The target is a 4'-phosphopantetheinyl transferase domain-containing protein from Allofrancisella.

Target sequence: MQNVYIFILATKNFTPIGIAKVLKDRFSIEISPNQKSFSNFIRYWVFSEYFKIKNPLFYVDDNNKPFLISSKDFKFSISHTTETVVIAVANNDIGIDVENINIKRKFLNVAERYFNERESQILRESSNLDKDFYTLWTLKEAQVKRNGLGIAYGFAEAKFSRNNRSWHSDNYPNDFFSFEKNEDIFSVCSKNIANKNISVFNIIEDFSFQEFKIA

Starting nanobody, numbered sequentially along the chain: QVQLQESGGGLVQAGGSLRLSCAASEHWSRIRVMGWFRQAPGKEREFVAAIILKSGNTYYADSVKGRFTISRDNAKRTQYLQMSSLKPEDTAVYYCAAVARRTWSGNKEHYGYWGQGTQVTVSS

Predicted starting complex, target first:
Amino acid sequence: MQNVYIFILATKNFTPIGIAKVLKDRFSIEISPNQKSFSNFIRYWVFSEYFKIKNPLFYVDDNNKPFLISSKDFKFSISHTTETVVIAVANNDIGIDVENINIKRKFLNVAERYFNERESQILRESSNLDKDFYTLWTLKEAQVKRNGLGIAYGFAEAKFSRNNRSWHSDNYPNDFFSFEKNEDIFSVCSKNIANKNISVFNIIEDFSFQEFKIA
Amino acid sequence: QVQLQESGGGLVQAGGSLRLSCAASEHWSRIRVMGWFRQAPGKEREFVAAIILKSGNTYYADSVKGRFTISRDNAKRTQYLQMSSLKPEDTAVYYCAAVARRTWSGNKEHYGYWGQGTQVTVSS
């Protein structure tokens, strides 16, 4: 049975200069120390140090979406907030999205624009609008990233309902996994993920992997 | 559907050369990446080389850098792996692989199309 692996990095625990140095020293990658350094770091570090792919090679397409060109076995998706970077890795197509619930928005206006009427009504009736909005948003984004459809078209295809405080996909009932960590909401979309082993790790200050158990 | 057919494998002495070919019979314009993987007996299939069809940029495993060259011929809808300075450790079944978009199935950034493989045997 194939596993799903999720790796989380809190950017406050690292510096862009330090990350760029690791990229240069270990992988011969020259990149300016900036926000993109964390996304580059996490994919190189995870495939090299966890999955033991010597010298992982990436092709980056015109949309700045990287593909691991040197492996037939692994697919991945990366997402970030201001302070968090996450990568999800599987053997099947996979999408991940992360959002911080403390970022305030005109949630119902955004829902009216991007979500269907049933979903919008769930949000109008919500007792925890911020959390429900970001849970639904991240579920839809994860599906769009798995399928590659983009927000405008892909959100129409990504339909969800809510029952007993759980979100359920209309079209892919076994393909979603969501969790919270430190007020970030994460949603992952991959075939049959509901029935797979899911391992979640923090990348900590010495770059080692520390397992995080989801309650 | 993208369909891939390898040719050019065989028996060669160490230090020798072979050229592998992989033709795509359909949907060449949808192919973004062509590559080669190999599988020695009792081992997992491993990456050898890849070429980006649009740009011509190439990628190689460390074990073959400087000895193998991947190229493409768009008119013949074919990619090639020129193997030189062959070693017994290069003995494997070589598989052509492709990354291509499907019509409306979203992003399929992985090797979804494979040939049947061609045997390369390098005598010691």
């Amino acid at each position: 049975m194939q596993n799903v692996y999720i790796f989380i990095l809190a950017t406050k625990n690292f510096t862009p200069i330090g990350i760029a140095k690791v990229l240069k020293d270990r992988f011969s990658i020259e990149i300016s120390p900036n926000q993109k350094s964390f996304s580059n770091f996490i994919r190189y570090w995870v495939f090299s140090e966890y999955f033991k792919i010597k010298n992982p090679l990436f092709y980056v397409d015109d949309n700045n979406k990287p593909f691991l060109i040197s492996s037939k076995d692994f697919k991945f998706s990366i997402s970030h907030t201001t302070e968090t970077v996450v990568i999800a890795v599987a053997n099947n197509d996979i999408g991940i999205d992360v959002e911080n619930i403390n970022i305030k928005r005109k949630f119902l206006n955004v829902a009216e624009r991007y979500f269907n009427e049933r979903e919008s009504q769930i949000l109008r009736e919500s007792s925890n609008l911020d959390k429900d909005f970001y849970t639904l948003w991240t579920l839809k984004e994860a599906q769009v990233k798995r399928n590659g459809l983009g927000i405008a078209y892909g959100f129409a295809e990504a339909k969800f309902s809510r029952n007993n405080r759980s979100w359920h996909s209309d079209n892919y009932p076994n393909d979603f996994f969501s969790f919270e960590k430190n007020e970030d909401i994460f949603s992952v979309c991959s075939k049959n993920i509901a029935n797979k082993n899911i391992s979640v790790f923090n990348i900590i200050e010495d770059f080692s992997f520390q397992e995080f158990k989801i309650a | 559907q993208v369909q891939l057919q390898e040719s050019g494998g065989g028996l060669v002495q160490a230090g020798g050369s072979l050229r592998l070919s992989c033709a795509a019979s359909e949907h060449w314009s949808r192919i973004r990446v062509m590559g080669w993987f190999r599988q020695a007996p009792g081992k997992e299939r491993e990456f050898v080389a890849a070429i980006i069809l649009k740009s011509g940029n190439t990628y190689y495993a460390d074990s073959v850098k400087g000895r193998f060259t991947i190229s493409r011929d768009n008119a013949k809808r074919t990619q090639y792996l020129q193997m030189s300075s062959l070693k017994p450790e290069d003995t494997a079944v070589y598989y052509c692989a492709a990354v291509a978009r499907r019509t409306w199935s979203g992003n399929k950034e992985h090797y979804g199309y494979w040939g049947q493989g061609t045997q390369v045997t390098v005598s010691s």

All structures and outcomes here are computational predictions, with no binding measured at the bench.

## Round 1: H110Y and Y111M

Both replacements are in the binder's CDR3. His110 rests against target Lys75, while Tyr111 packs on target Phe67 and Ile69 and hydrogen-bonds to the Ile69 backbone. The variant ranks far worse than the starting design, which remains the baseline. It cannot be placed reliably on the target. Methionine lacks tyrosine's ring and hydroxyl, a plausible cost, though either replacement could be responsible.

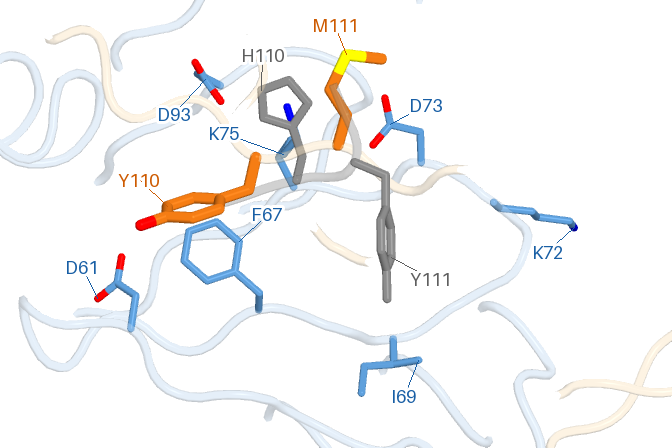
H110Y and Y111M near target Phe67, Ile69 and Lys75, with old side chains gray, new ones orange and target residues blue. Throughout, dashed lines are the polar contacts of just the one model drawn; the text follows the consensus of the predictions, so the two can differ.

## Round 2: T103S and E109N

In CDR3, Thr103 makes no lasting contact, and Glu109 lies against target Phe67, close to the negatively charged Asp61. Predicted affinity rises sharply, and this pair becomes the baseline. Ser103 stays unengaged, while Asn109 keeps the Phe67 contact without the charge. Relief of repulsion is the likely reason, although the replacements are not tested separately.

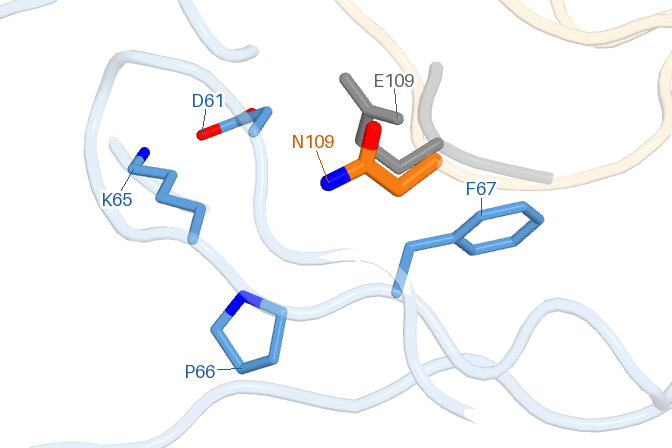
E109N beside target Asp61 and Phe67.

## Round 3: I52V and Y59K

The binder's CDR2 residue Ile52 touches target Tyr59, and its own Tyr59 covers target Leu57, Tyr59 and Ile69. This version scores far below the baseline and is dropped. No dependable binding arrangement emerges. Shortening one side chain and putting a charge on the other may weaken the fit to this largely nonpolar patch.

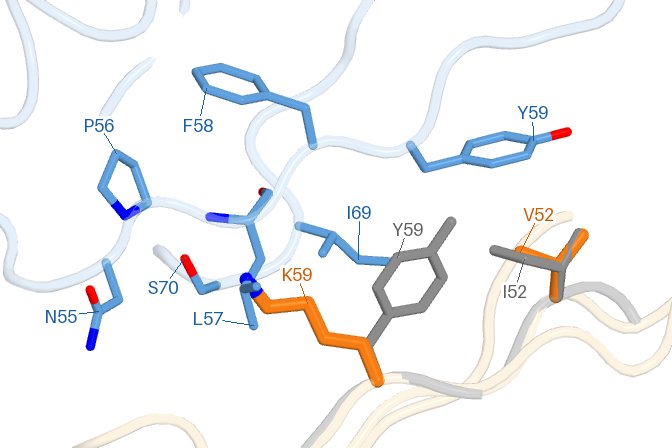
I52V and Y59K, laid onto the earlier pose, near target Leu57, Tyr59 and Ile69.

## Round 4: K108N and Y111F

Binder Lys108 forms a salt bridge with target Asp93, and Tyr111 holds Phe67 and Ile69. The pair ranks far worse and is discarded. The nanobody shifts, leaving Asn108 grazing target Lys75 and Phe111 grazing Ile69 and Ser70. Its framework gains contact with Ser70 and Leu57 but loses some with Lys72. Removing both the charge and the hydroxyl may leave CDR3 poorly anchored.

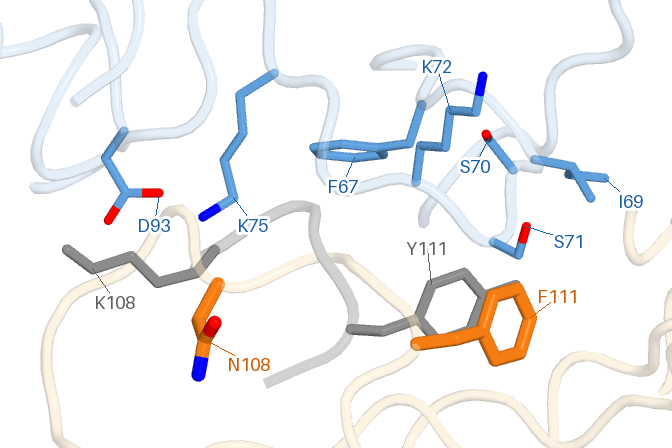
K108N and Y111F near target Phe67, Ile69, Lys75 and Asp93.

## Round 5: I52S, S105T and Y111R

Binder Ile52 leans on target Tyr59, Ser105 brushes Asn147 and Leu149, and Tyr111 sits on Phe67 and Ile69. Predicted affinity falls steeply, so the baseline stays. The variant's position is uncertain. Two packing residues become polar or charged at once, which probably suits their nonpolar partners poorly.

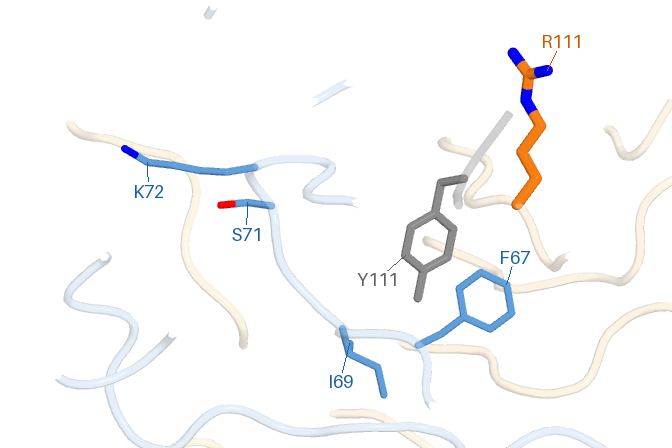
Y111R near target Phe67 and Ile69.

## Round 6: I52Y and N109L

Binder Ile52 meets target Tyr59, and Asn109 meets Phe67. The result ranks far below the baseline and is set aside. With no trustworthy model of the complex, the cause is unclear. Tyrosine and leucine might seem good partners for aromatic rings, but shape and room matter too.

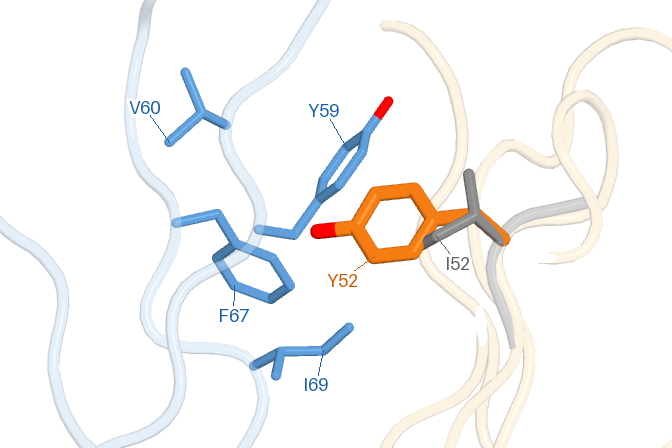
I52Y, laid onto the earlier pose, near target Tyr59 and Ile69.

## Round 7: G112W

Gly112 in CDR3 has no side chain and no steady contact with the target. The variant scores far above the baseline and takes its place. Trp112 packs against target Phe67, Ile69 and Lys72, and the nanobody repositions. Binder Arg32 trades its salt bridge with Asp61 for contact with target Tyr59, binder Asp62 pairs with target Lys54, and binder Val33 and Ala50 leave Ile69. The broad indole ring probably buries nonpolar surface that glycine cannot reach.

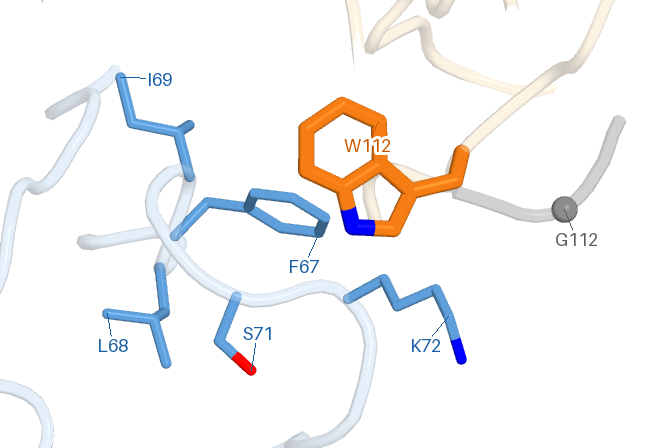
G112W beside target Phe67, Ile69 and Lys72.

## Round 8: G106F, H110T and Y111R

In the new arrangement, binder Gly106 skims target Gly148 and Leu149, His110 contacts Asp61 and Phe67, and Tyr111 packs against and hydrogen-bonds to Asp93. Predicted affinity drops heavily, and the baseline holds. The variant finds no convincing placement. Arginine could in principle pair with Asp93, but losing the rings at 110 and 111 may cost more.

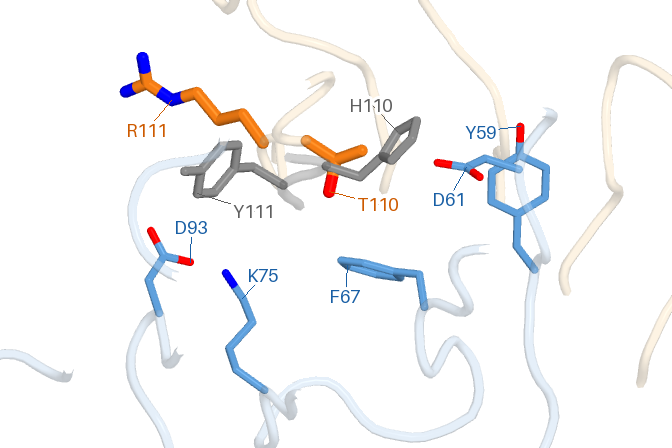
H110T and Y111R, laid onto the earlier pose, near target Asp61, Phe67 and Asp93.

## Round 9: Y111H

Here the only replacement is at binder Tyr111, the partner of target Asp93. The design ranks far worse and is not kept. His111 only grazes Lys75 and Asp93, and a new hydrogen bond from binder Asn107 to Asp93 does not compensate. This isolates the importance of tyrosine, whose longer reach and hydroxyl probably fit the site better.

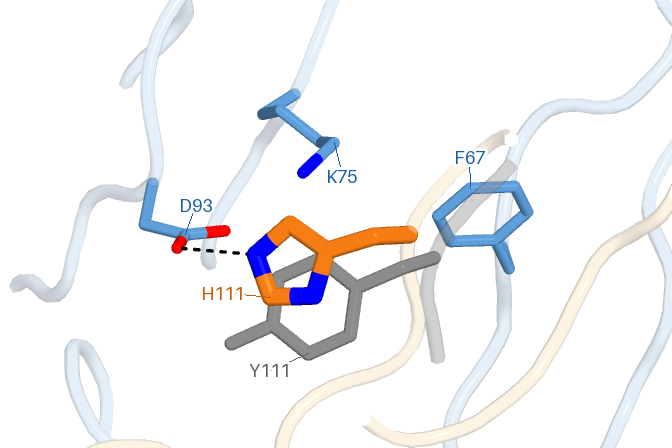
Y111H near target Lys75 and Asp93.

## Round 10: R32K, I52R and Y59F

Binder Arg32, in CDR1, and Ile52 both touch target Tyr59, while binder Tyr59 rests on Leu57. The combination scores far below the baseline, which is retained. Its docking is too uncertain to interpret. A long, charged arginine may fit badly at 52, but the other replacements could contribute.

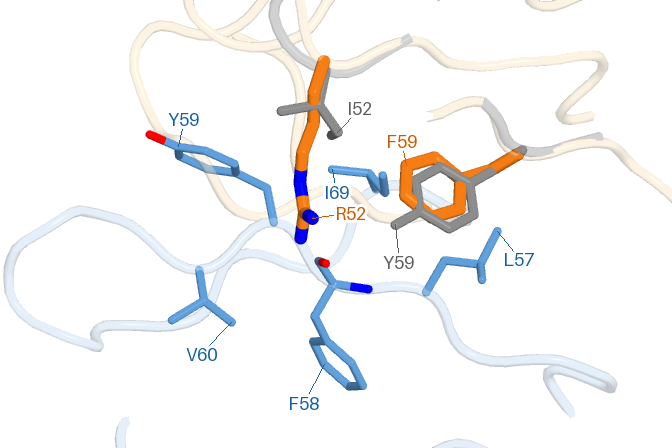
I52R and Y59F, laid onto the earlier pose, near target Leu57 and Tyr59.

## Round 11: W104S, N107S and H110L

Within CDR3, Trp104 has no stable partner, Asn107 lightly touches target Asn147 through Leu149, and His110 contacts Asp61 and Phe67. Predicted affinity rises, and all three replacements enter the baseline. Ser104 remains free, and Ser107 hydrogen-bonds to the Asn147 backbone. Leu110 packs on target Tyr59 and Phe67, with its backbone bonding to Lys75. Binder Asp62 loses its salt bridge, and Asn109 a hydrogen bond to target Lys65. Leucine between aromatic rings is an appealing explanation, but no single replacement can be credited.

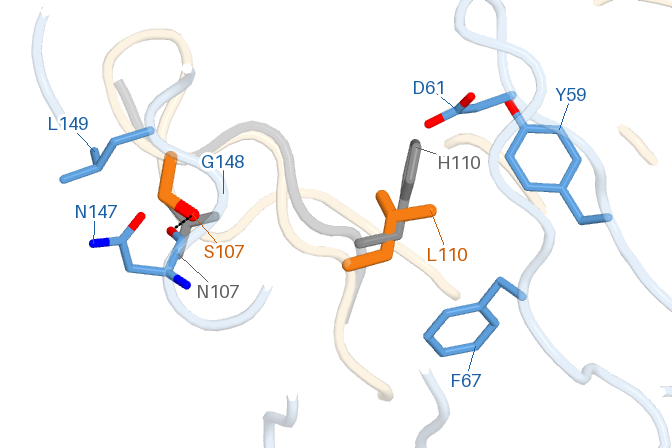
N107S and H110L near target Tyr59, Phe67 and Asn147.

## Round 12: S107T

Binder Ser107 hydrogen-bonds to the backbone of target Asn147. The variant ranks about level with the baseline, so serine stays. Thr107 makes the same bond, and its extra methyl group apparently adds little.

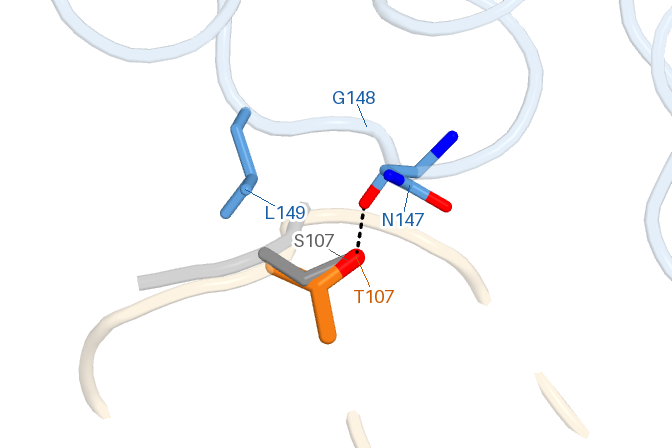
S107T beside target Asn147.

## Round 13: Y59Q, G106S and K108R

Binder Tyr59 covers target Leu57 and Ile69, Gly106 skims Gly148 and Leu149, and Lys108 bonds backbone to backbone with Gly148. Predicted affinity is essentially unchanged, and none is adopted. Gln59 keeps Leu57 but loses Ile69, Ser106 remains peripheral, and binder Asn109 gains a bond to the Gly148 backbone. Arg108 preserves the main-chain bond, which needs no particular side chain. Small gains and losses may cancel.

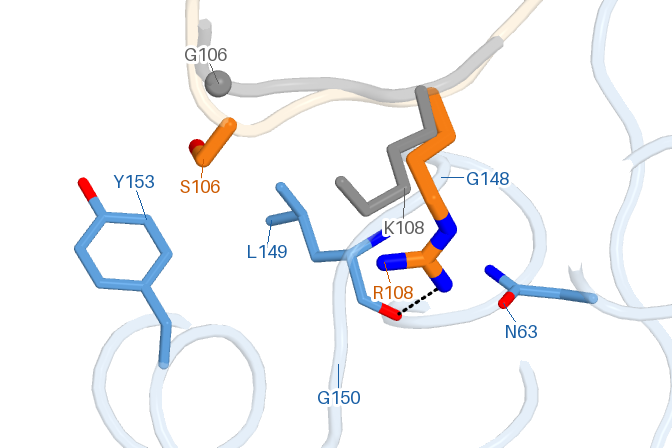
G106S and K108R near target Gly148, Leu149 and Tyr153.

## Round 14: G106F

Binder Gly106 lies at the fringe of target Gly148 and Leu149. This design scores about the same as the baseline, and glycine is kept. Phe106 makes equally faint contact, suggesting that the ring finds little to bury. It also makes G106F an unlikely sole cause of the drop in round 8.

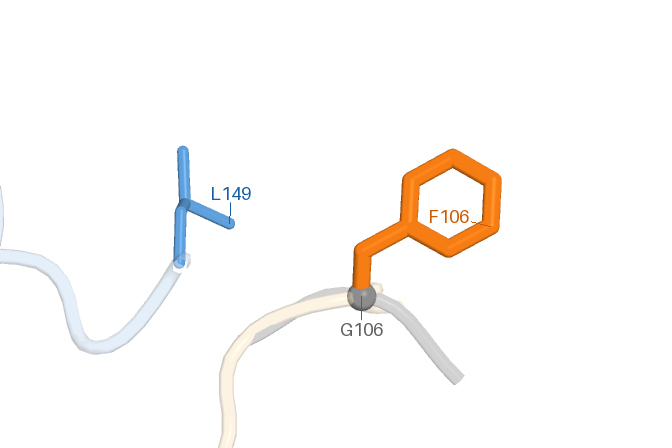
G106F near target Leu149.

## Round 15: S107D

Binder Ser107 again starts out bonded to the target's Asn147 backbone. The ranking hardly moves, and the baseline stands. Asp107 loses that bond, and the bonds from binder Leu110 to Lys75 and Tyr111 to Asp93 also go. Binder Asn109 gains bonds to target Lys65 and the Lys145 backbone, so the loop may be exchanging comparable interactions.

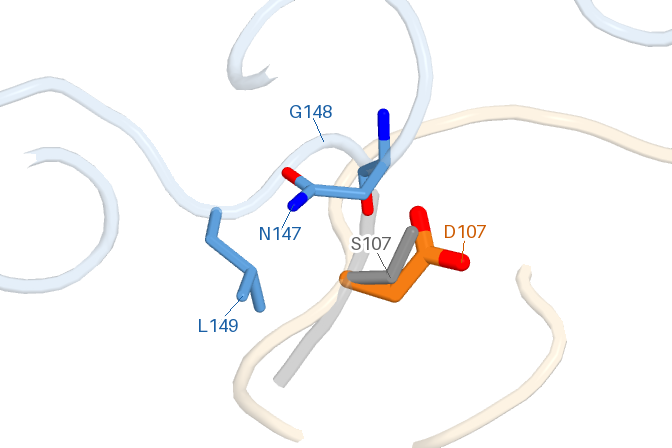
S107D near target Asn147, Gly148 and Leu149.

## Round 16: V99I

Val99 in CDR3 packs against target Phe67. Predicted affinity holds steady, and valine remains. Ile99 reaches Ile69 as well, perhaps to little effect because binder Trp112 already covers both residues.

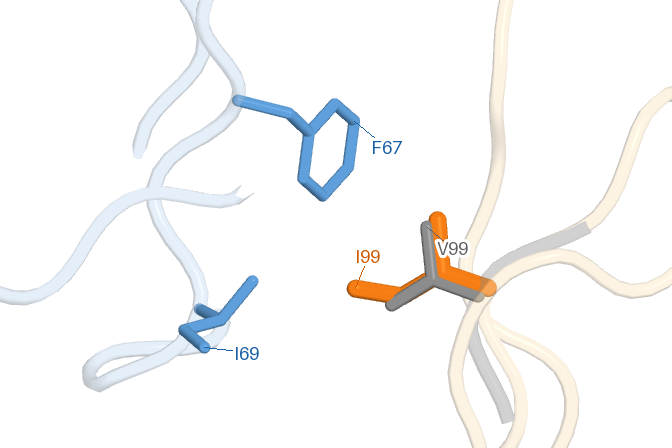
V99I beside target Phe67 and Ile69.

## Round 17: V33M

Val33 in CDR1 touches target Tyr59. The variant ranks worse and is left behind. Met33 extends to Ile69, while the framework contacts rearrange: binder Arg45 moves from target Lys72 to Ser71, and Phe37 takes over Ser70 from Phe47. The longer side chain may nudge the nanobody into a poorer fit.

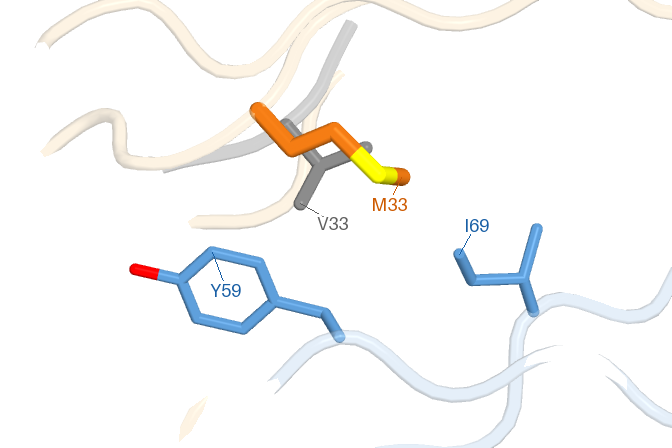
V33M beside target Tyr59 and Ile69.

## What the predictions favor

The best design comes from round 11 and carries T103S, W104S, N107S, E109N, H110L and G112W. It ranks far better than the start, with a confidently predicted interface.

Final sequence: QVQLQESGGGLVQAGGSLRLSCAASEHWSRIRVMGWFRQAPGKEREFVAAIILKSGNTYYADSVKGRFTISRDNAKRTQYLQMSSLKPEDTAVYYCAAVARRSSSGSKNLYWYWGQGTQVTVSS

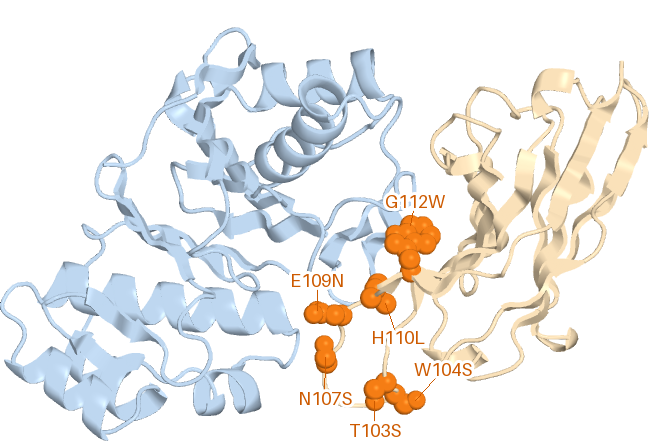
The final complex, with the target pale blue, the binder pale orange and side chains that differ from the start as orange spheres.

The predictions favor nonpolar coverage of target Tyr59, Phe67 and Ile69. Trp112 gives the clearest gain, supported by Leu110, Ile52 and compact residues at binder positions 33 and 99. The framework contributes too, with Phe47 on target Leu57 and Ile69, and Phe37, Arg45 and Trp114 on Lys72.

On the polar side, the models favor Tyr111 facing target Asp93 and a neutral asparagine at binder position 109. Binder residues 107 to 109 hydrogen-bond to the target backbone from Arg146 to Gly148. Positions 106 and 107 tolerate varied side chains, as 59 and 108 appear to within limits.

The predictions argue against replacing Tyr111 or lengthening Val33 to methionine. They also caution against a negative charge at 109 near target Asp61 and against replacing Ile52, though both lessons rest on combined replacements. Added bulk is favored where it covers open nonpolar surface without spoiling the surrounding fit.